# Changing an antibody Fv against a Mob1/phocein family protein

The target is a Mob1/phocein family protein from Strongyloidea: MYGVIAEVCTKQSCPTMSGGSKYEYLWQDGAEYKKPTRVAAPDYMMLLMDWIEVRINDENIFPTSTNVPFPKDFRQICKKILTRLFRVFVHVYIHHFDRLVDIGAVCFVP

The starting Fv, with each chain numbered sequentially: VH: EVQLVESGGGLVKPGGSLKLSCAASGFDFSAYSLSWVRQSPEKRLEWVATIWYTGNKKYYPDSVKGRFTISRDNAKNTLYLQMSSLRSDDTAIYYCTRARGQSTIIAYWGQGTILTVSS VL: DIVVTQSPKFMSTSAGDRVSITCKARQDVSFKLNWYQQKPGQSPKLLIYRMILLNTGVPDRFTGSGSGTDFTLTISSVQSEDVADYFCQQFGNNSYTFGAGTKLELK

The two are predicted to dock like this:
């Protein structure tokens, strides 16, 4: 699905990561992006995919052994992951709805 | 300012061993994944090792697996590459590299240290 | 290891020209492709990461594009300071492989 949306979600079409006219989502990761930073929607999605992948593969967060407990802040980390993923869904749903209908990912409902 | 300074290169005979060091400064060393990348005399780039910022994941290509060991000492802000069973095709410039943010994307490169494996 | 094939090996062009360098991965690597620039006598520098993102300080005449297996680095108007070797690099499957490089020269 994301690869198909990338054809219509470009730096030109989506110069900010937005959720409609009221919300703009800023990227922050505590490293290269220490302050909340405006980035284009496709850039936000790429940053997010890398950020999630590192965390999912981090055994200090997602242990691969039953002997190792989850960290104390596991639920908060998961909530942050899901919140950021939700922002991507909101952007695509609001700004690229016609493309979602074209590929059969949603039904149009007036 | 991100600085990565490699050392420990030199001339080694085939079958020999050598340990490279990389002194890092200008950033929170423990927060970043680190890698070694080498460049052959023919200018081909080849990744040789990665260690994650956690220290618990290490990755190697088949060409060096079992012969090279990457390690880090966060107290000394130093990355290491222990090499053994060296071959002539290990001759290269060895670059210490740091990831971009909390990723595995190789972004910052040192100036390199030269390893020559020759009889 | 995922082989990436880079073309052309060598490109001679004029200042102001638009040039493109291609990189083809043997397998789908999604967006996990970077571009590096190496000027004569220097270490490589990250130019573009994750297919499309410009690294800090990279001029906007550089753009990355592609999908899955086919990737392109484009320089919209070549400048004299762009004379360098260019390398693509995939980072899928917890491994890294570099293309063989493209040498860009000015006529």
């Amino acid at each position: 699905m994301y690869g198909v949306i990338a054809e219509v979600c470009t730096k030109q079409s989506c110069p900010t990561m937005s959720g409609g006219s009221k919300y703009e989502y800023l990227w922050q990761d505590g490293a290269e992006y220490k302050k909340p930073t405006r980035v284009a929607a496709p850039d936000y999605m790429m940053l997010l995919m890398d950020w999630i992948e590192v965390r999912i593969n981090d055994e200090n967060i997602f242990p691969t052994s039953t002997n190792v407990p989850f960290p104390k802040d596991f639920r908060q980390i998961c909530k942050k992951i899901l919140t950021r993923l939700f922002r991507v869904f909101v952007h695509v749903y609001i700004h690229h709805f016609d493309r979602l209908v074209d590929i059969g990912a949603v039904c149009f409902v007036p | 300012e991100v600085q990565l300074v490699e050392s420990g290169g030199g001339l080694v005979k085939p079958g020999g061993s050598l340990k490279l060091s990389c002194a890092a400064s200008g950033f929170d060393f423990s927060a970043y994944s680190l890698s070694w990348v080498r460049q052959s005399p023919e200018k081909r780039l080849e990744w040789v090792a990665t260690i994650w910022y956690t220290g618990n994941k290490k990755y190697y290509p088949d060409s060096v697996k079992g012969r090279f060991t990457i390690s880090r000492d966060n107290a000394k802000n130093t990355l290491y590459l222990q090499m053994s069973s060296l071959r002539s095709d290990d001759t290269a410039i060895y670059y210490c590299t740091r990831a971009r943010g909390q990723s595995t994307i190789i972004a910052y490169w040192g100036q390199g240290t030269i390893l020559t494996v020759s009889s | 290891d995922i082989v990436v094939t880079q073309s052309p090996k060598f490109m001679s062009t004029s200042a102001g020209d638009r040039v493109s360098i291609t990189c083809k991965a043997r397998q789908d690597v999604s967006f996990k492709l970077n571009w590096y620039q190496q000027k004569p006598g220097q270490s490589p520098k990250l130019l573009i990461y994750r297919m499309i993102l410009l690294n800090t300080g990279v001029p906007d005449r550089f753009t990355g594009s592609g999908s899955g297996t086919d990737f392109t680095l484009t320089i919209s108007s070549v400048q004299s300071e762009d004379v360098a070797d260019y390398f693509c690099q995939q980072f899928g499957n917890n491994s890294y492989t570099f293309g063989a490089g493209t040498k860009l020269e000015l006529k």

All structures and outcomes here are computed predictions, untested by experiment.

## VH S103D

VH S103D is predicted to weaken binding. VH Ser103 rests against target Asp50, and the mutant cannot be placed reliably on the target. Repulsion between two neighboring carboxylates is a likely cause. The starting design remains the incumbent, the best so far and the base for the next mutant.

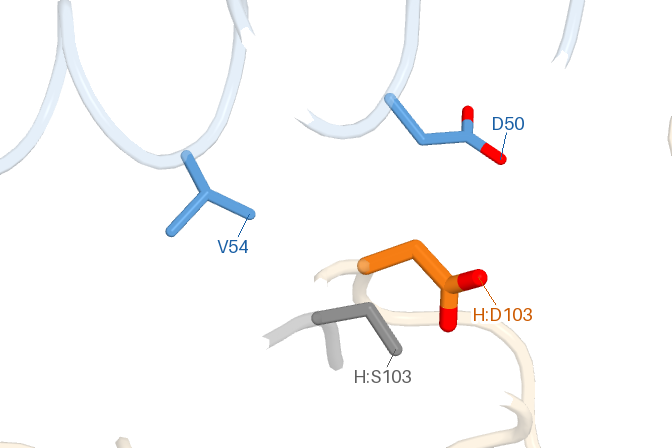
VH S103D, with the old side chain in gray, the new one in orange, and target Asp50 and Val54 in blue. The close-ups each come from a single predicted structure, whose polar contacts are dashed; only those that persist from model to model count as bonds in the text.

## VL L53I

The calculation disfavors VL L53I. VL Leu53 lies against target Asp43 and Met46. Isoleucine is similarly hydrophobic but branches closer to the backbone, which may fit less well in this particular interface. With no dependable model of the mutant complex, that is only a guess. Leucine stays.

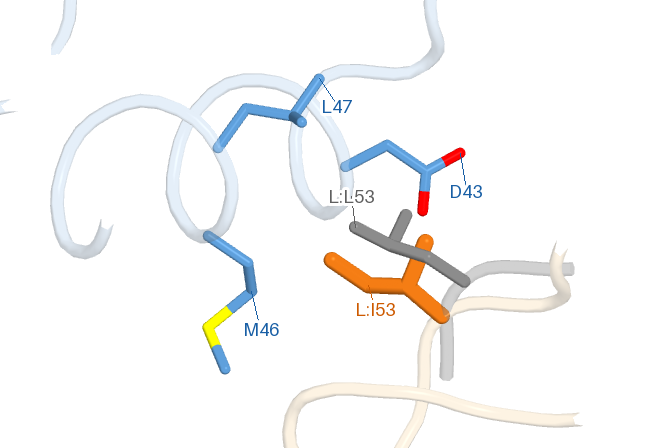
VL L53I beside target Asp43, Met46 and Leu47.

## VH Y32F + K57N

Together, VH Y32F + K57N are predicted to be harmful. In the incumbent, VH Tyr32 touches target Ala31, and VH Lys57 forms a salt bridge with target Glu59. The mutant gives up a hydroxyl and a positive charge, but its position is uncertain and neither change can be singled out. The pair is dropped.

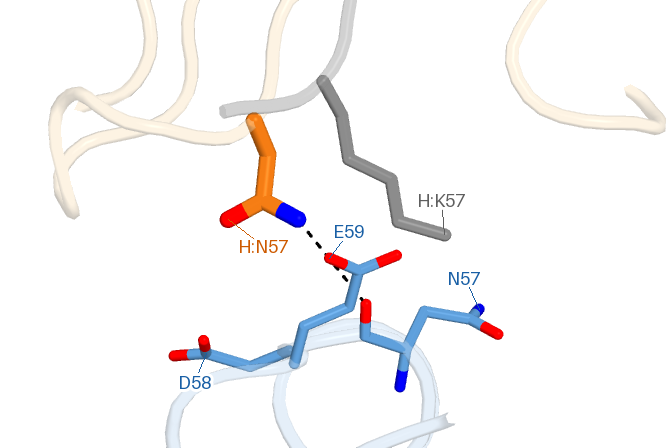
VH K57N with target Asn57, Asp58 and Glu59.

## VH Y53F

Binding is predicted to weaken with VH Y53F. VH Tyr53 sets its ring against target Val54 and hydrogen-bonds to target Asp58. Phenylalanine lacks the hydroxyl, so losing that bond is a plausible explanation, though the mutant gives no trustworthy structure to check. Tyrosine is retained.

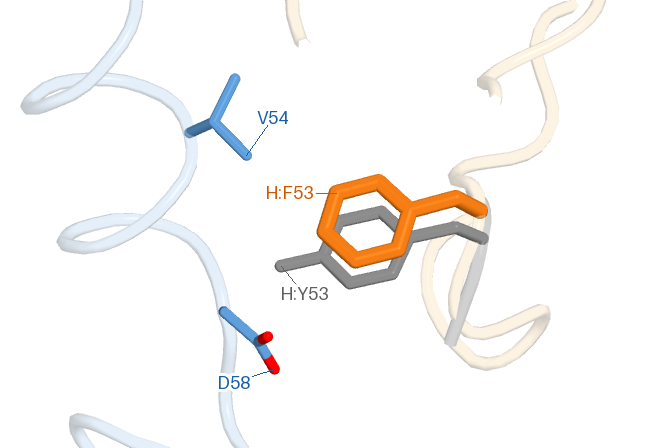
VH Y53F near target Val54 and Asp58.

## VH R100Q + I105M + VL F31A + L53F

The mutant VH R100Q + I105M + VL F31A + L53F is disfavored. In the incumbent, VH Arg100 contacts target Glu32 and hydrogen-bonds to target Tyr33, while VH Ile105 only grazes target Asp50. VL Phe31 meets target Tyr2 and Met46, and VL Leu53 meets target Asp43 and Met46.

One side chain by that methionine shrinks as the other grows, and a positive charge disappears. No clear binding mode emerges to separate these effects, and the incumbent stands.

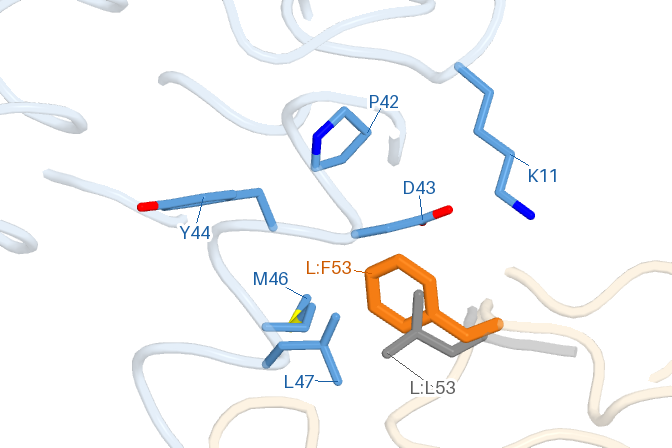
VL L53F, overlaid on the incumbent's pose, with target residues including Asp43, Met46 and Leu47.

## VL R50T

VL R50T is predicted to be harmful. VL Arg50 lies against target Met46 and Asp50, hydrogen-bonding to the backbone of the first and forming a salt bridge with the second. The mutant's placement is unresolved, but a short, neutral threonine probably cannot replace those interactions. Arginine stays.

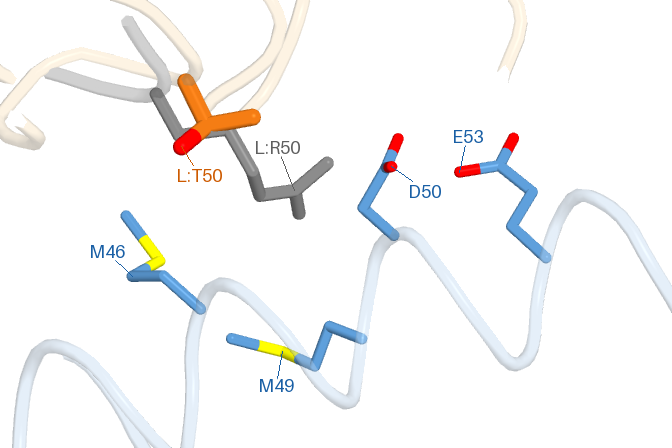
VL R50T facing target Met46, Met49, Asp50 and Glu53.

## VH S103R + VL R50L

The calculation also disfavors VH S103R + VL R50L. Both original residues contact target Asp50, so the mutant removes one arginine near that acid and supplies another from a different loop. It finds no convincing fit and is set aside. A charge may help only when it arrives at the proper distance and angle.

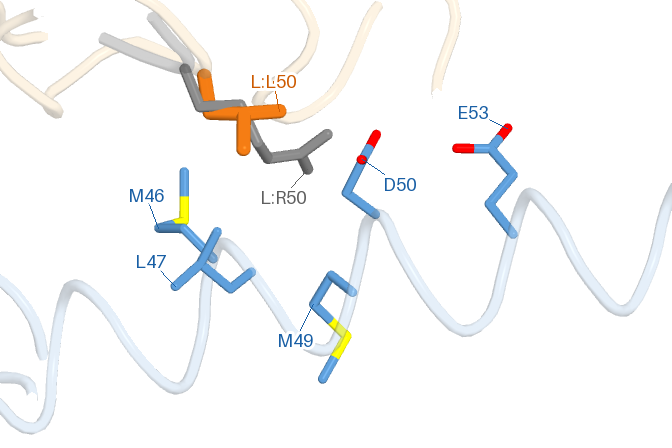
VL R50L with target Met46, Leu47, Met49, Asp50 and Glu53.

## VH S103E + VL F31K

Weaker binding is predicted for VH S103E + VL F31K. An acid again replaces the serine beside target Asp50, while lysine replaces the ring touching target Tyr2 and Met46. Charge repulsion would agree with the VH S103D result, but lost hydrophobic contact could also matter. The modelled complex is too uncertain to tell, and neither change is kept.

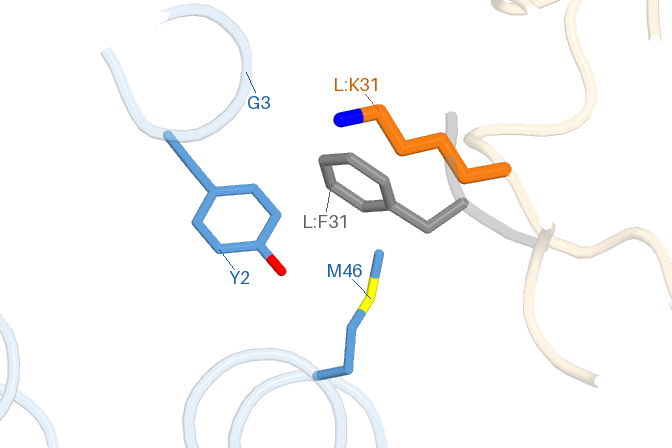
VL F31K near target Tyr2, Gly3 and Met46.

## VH N56T + K57N + G101S + T104F

VH N56T + K57N + G101S + T104F is predicted to strengthen binding and becomes the incumbent. Three positions that hardly reached the target now engage it. VH Thr56 hydrogen-bonds to target Asn60, VH Ser101 hydrogen-bonds to target Asp29, and VH Phe104 lies across target Glu53 and Val54. VH Asn57 trades the lysine's salt bridge to target Glu59 for a hydrogen bond to target Asp58.

Elsewhere, VH Asp28 gains a salt bridge with target Lys34, and VH Ala31 meets target Ala31. VH Arg100 lets go of target Glu32 and Tyr33, and VL Phe31 leaves target Tyr2. The new contacts seem to outweigh the losses, though the credit belongs to the group.

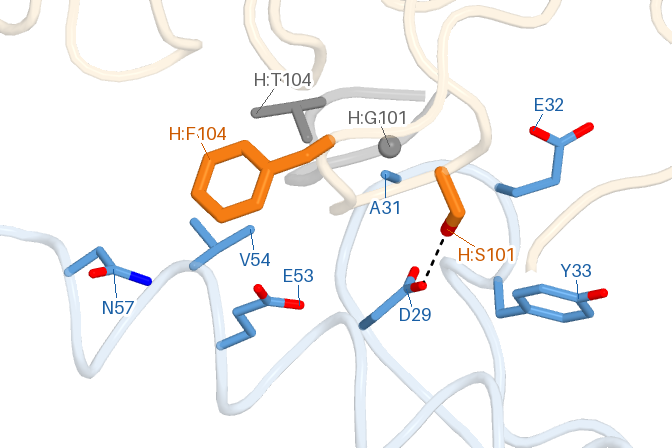
VH G101S + T104F with target residues including Asp29, Glu32, Glu53 and Val54.

## VH Y32F

On its own, VH Y32F is favored by the calculation and is carried forward. In the incumbent, VH Tyr32 touches target Ala31 and Glu32 and hydrogen-bonds to the latter's backbone. Phenylalanine keeps both ring contacts, while VH Ser101 now bonds to that backbone and also touches target Tyr33. Removing the hydroxyl may let the serine settle in.

VH Gln102 gains contact with target Trp51 but loses its bond to target Arg55, and VL Lys32 loses packing against target Glu53. The same change was part of a disfavored pair earlier, a reminder that a pair's outcome says little about either member.

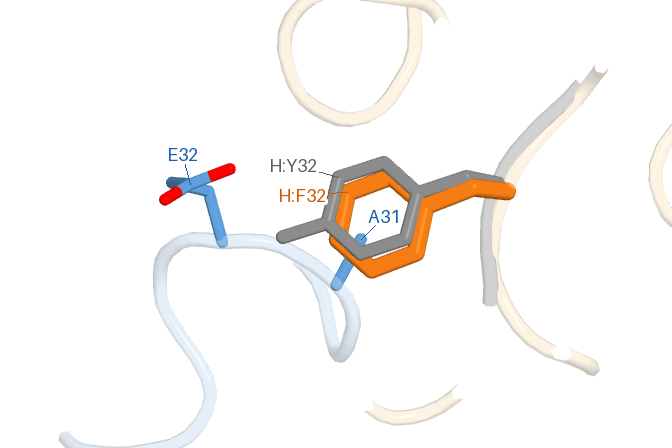
VH Y32F beside target Ala31 and Glu32.

## VH S33I + VL L53I

The pair VH S33I + VL L53I is predicted to be helpful, giving a new incumbent. VH Ser33 had no consistent contact, whereas isoleucine reaches target Val54, as VH Trp52 now does too. VL Ile53 touches target Met46 just as leucine did. VH Asn57 adds a hydrogen bond to target Asn60 and VH Gln102 recovers its bond to target Arg55, while VH Ser101 loses packing against target Glu32 and Tyr33.

Better burial of the target valine is a plausible reason. VL L53I was disfavored alone in the starting design, and here it could be helpful, harmless or simply outweighed.

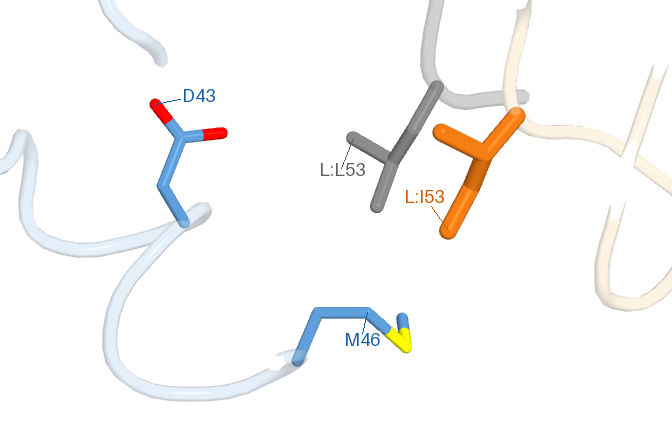
VL L53I with target Asp43 and Met46.

## VH N57D + S103G + VL F31Y + R50Y

VH N57D + S103G + VL F31Y + R50Y is predicted to weaken binding greatly. Where VH Asn57 hydrogen-bonded to target Asp58 and Asn60, aspartate now puts a negative charge close to target Asp58. VH Gly103 only brushes target Asp50 and Val54, and VL Tyr31, like the phenylalanine before it, has no stable contact.

VL Tyr50 hydrogen-bonds to target Asp50 and the nearby backbone, but the arginine's salt bridges to target Asp50 and Glu53 are gone. VH Ile33 leaves target Val54, and VH Ser101 swaps its bonds with target Asp29 and Glu32 for one with Asp50. A more negative binder probably suits this acidic surface poorly. The incumbent holds.

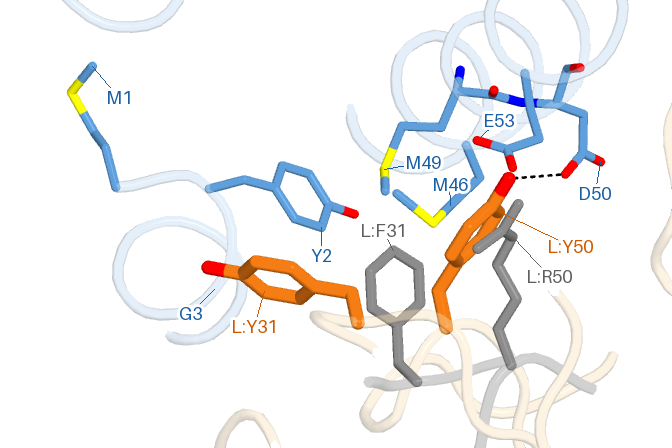
VL R50Y + F31Y with target residues including Tyr2, Met46, Met49, Asp50 and Glu53.

## VH F32S + I33A + Y59F + S101E

The calculation strongly disfavors VH F32S + I33A + Y59F + S101E. The first two changes shrink side chains that cover target Ala31, Glu32 and Val54. VH Tyr59 only skims target Asn57, while the change at VH 101 puts an acid where serine bonded to target Asp29 and the Glu32 backbone. Lost packing and repulsion are both reasonable suspects, but there is no reliable complex to inspect. The mutant is discarded.

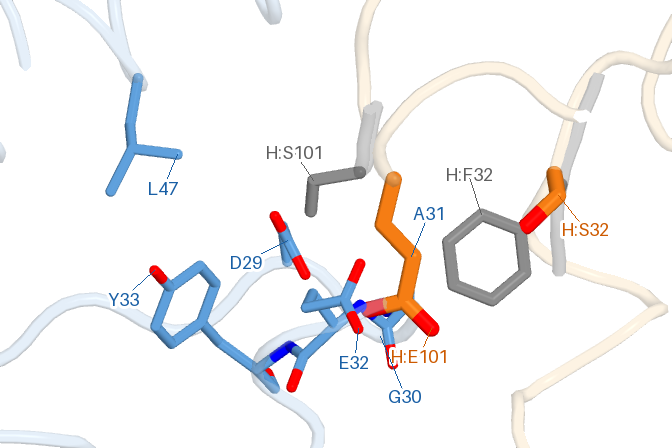
VH S101E + F32S, overlaid on the incumbent's pose, with target residues including Asp29, Ala31, Glu32 and Tyr33.

## VH W52L + S101T

Binding is predicted to strengthen with VH W52L + S101T, and both changes are kept. VH Thr101 preserves the serine's hydrogen bonds, adds one from its own backbone to target Glu32, and nestles against target Glu32 and Tyr33. VH Leu52 touches only target Asp58, where tryptophan also reached target Val54 and Asn57.

VH Thr54 takes over from VH Asn57 in bonding to target Asn60. VH Asn57 and Tyr59 gain bonds to the target backbone at Glu59 and Asn57, respectively. Threonine's extra methyl may improve the fit, and the smaller leucine may let its loop draw closer, but their contributions cannot be separated.

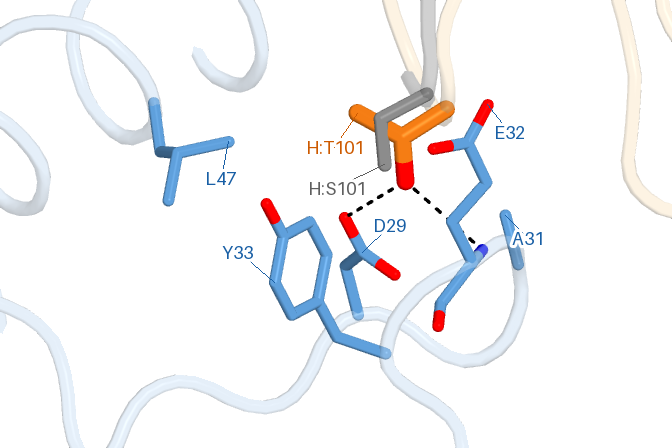
VH S101T among target Asp29, Ala31, Glu32, Tyr33 and Leu47.

## VH F32Q + T101L

VH F32Q + T101L is predicted to be very harmful. VH Gln32 fails to keep the ring's contacts with target Ala31 and Glu32. VH Leu101 still touches target Glu32 and Tyr33 and even reaches Leu47, but it makes none of the threonine's hydrogen bonds. The incumbent's bonds from VH Thr54 to target Asn60 and from VH Arg100 to target Tyr33 also vanish. Added hydrophobic contact apparently cannot cover these losses, and the incumbent remains.

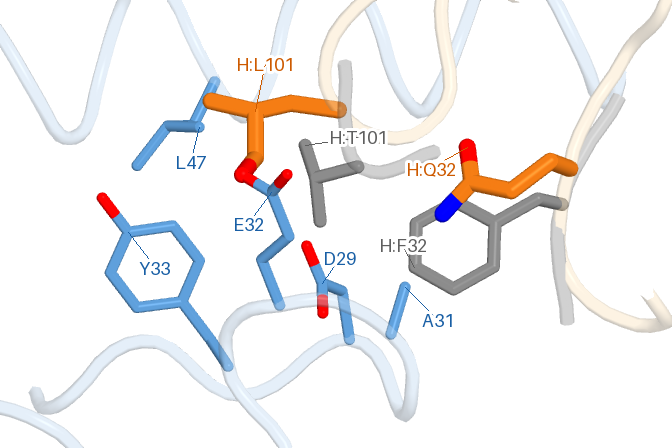
VH T101L + F32Q with target Asp29, Ala31, Glu32, Tyr33 and Leu47.

## The resulting design and what the target wants

The best design carries VH Y32F + S33I + W52L + N56T + K57N + G101T + T104F and VL L53I. The calculation favors it by a wide margin over the start, with moderate confidence in its interface.

Its sequence: VH: EVQLVESGGGLVKPGGSLKLSCAASGFDFSAFILSWVRQSPEKRLEWVATILYTGTNKYYPDSVKGRFTISRDNAKNTLYLQMSSLRSDDTAIYYCTRARTQSFIIAYWGQGTILTVSS VL: DIVVTQSPKFMSTSAGDRVSITCKARQDVSFKLNWYQQKPGQSPKLLIYRMIILNTGVPDRFTGSGSGTDFTLTISSVQSEDVADYFCQQFGNNSYTFGAGTKLELK

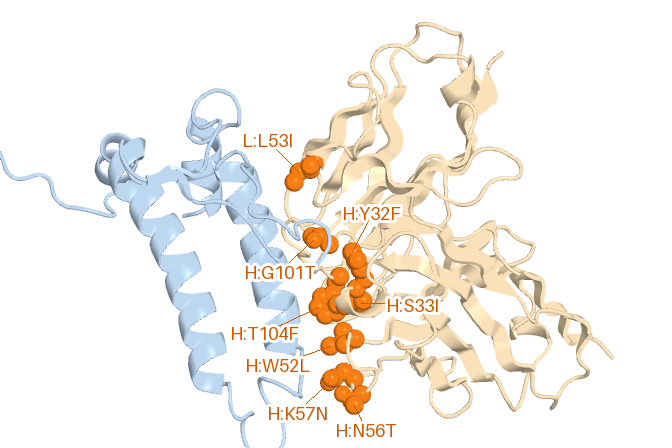
The whole complex, with the target in pale blue, the binder in pale orange, and side chains that differ from the start as orange spheres.

At the target loop from Asp29 to Lys34, the predictions favor a small hydroxyl side chain at VH 101, threonine in the best design, alongside phenylalanine at VH 32. Salt bridges from VH Asp28 to target Lys34 and from VH Arg98 to target Glu32 complete that patch.

Along the target helix, they favor hydrophobic cover for Val54 from VH Ile33, Tyr53 and Phe104, with the tyrosine's hydroxyl retained. VL Arg50 and Lys32 supply positive charge for target Asp50 and Glu53, and VL Ile53 covers target Met46. Around target Asn57 to Asn60, the favored design uses neutral hydrogen-bonding residues: VH Thr54, Thr56, Asn57 and Tyr59.

The predictions argue against an acid at VH 103 and against removing VL Arg50. On evidence from combined changes only, they also disfavor acids at VH 57 or 101, leucine at VH 101, and losing the ring at VH 32.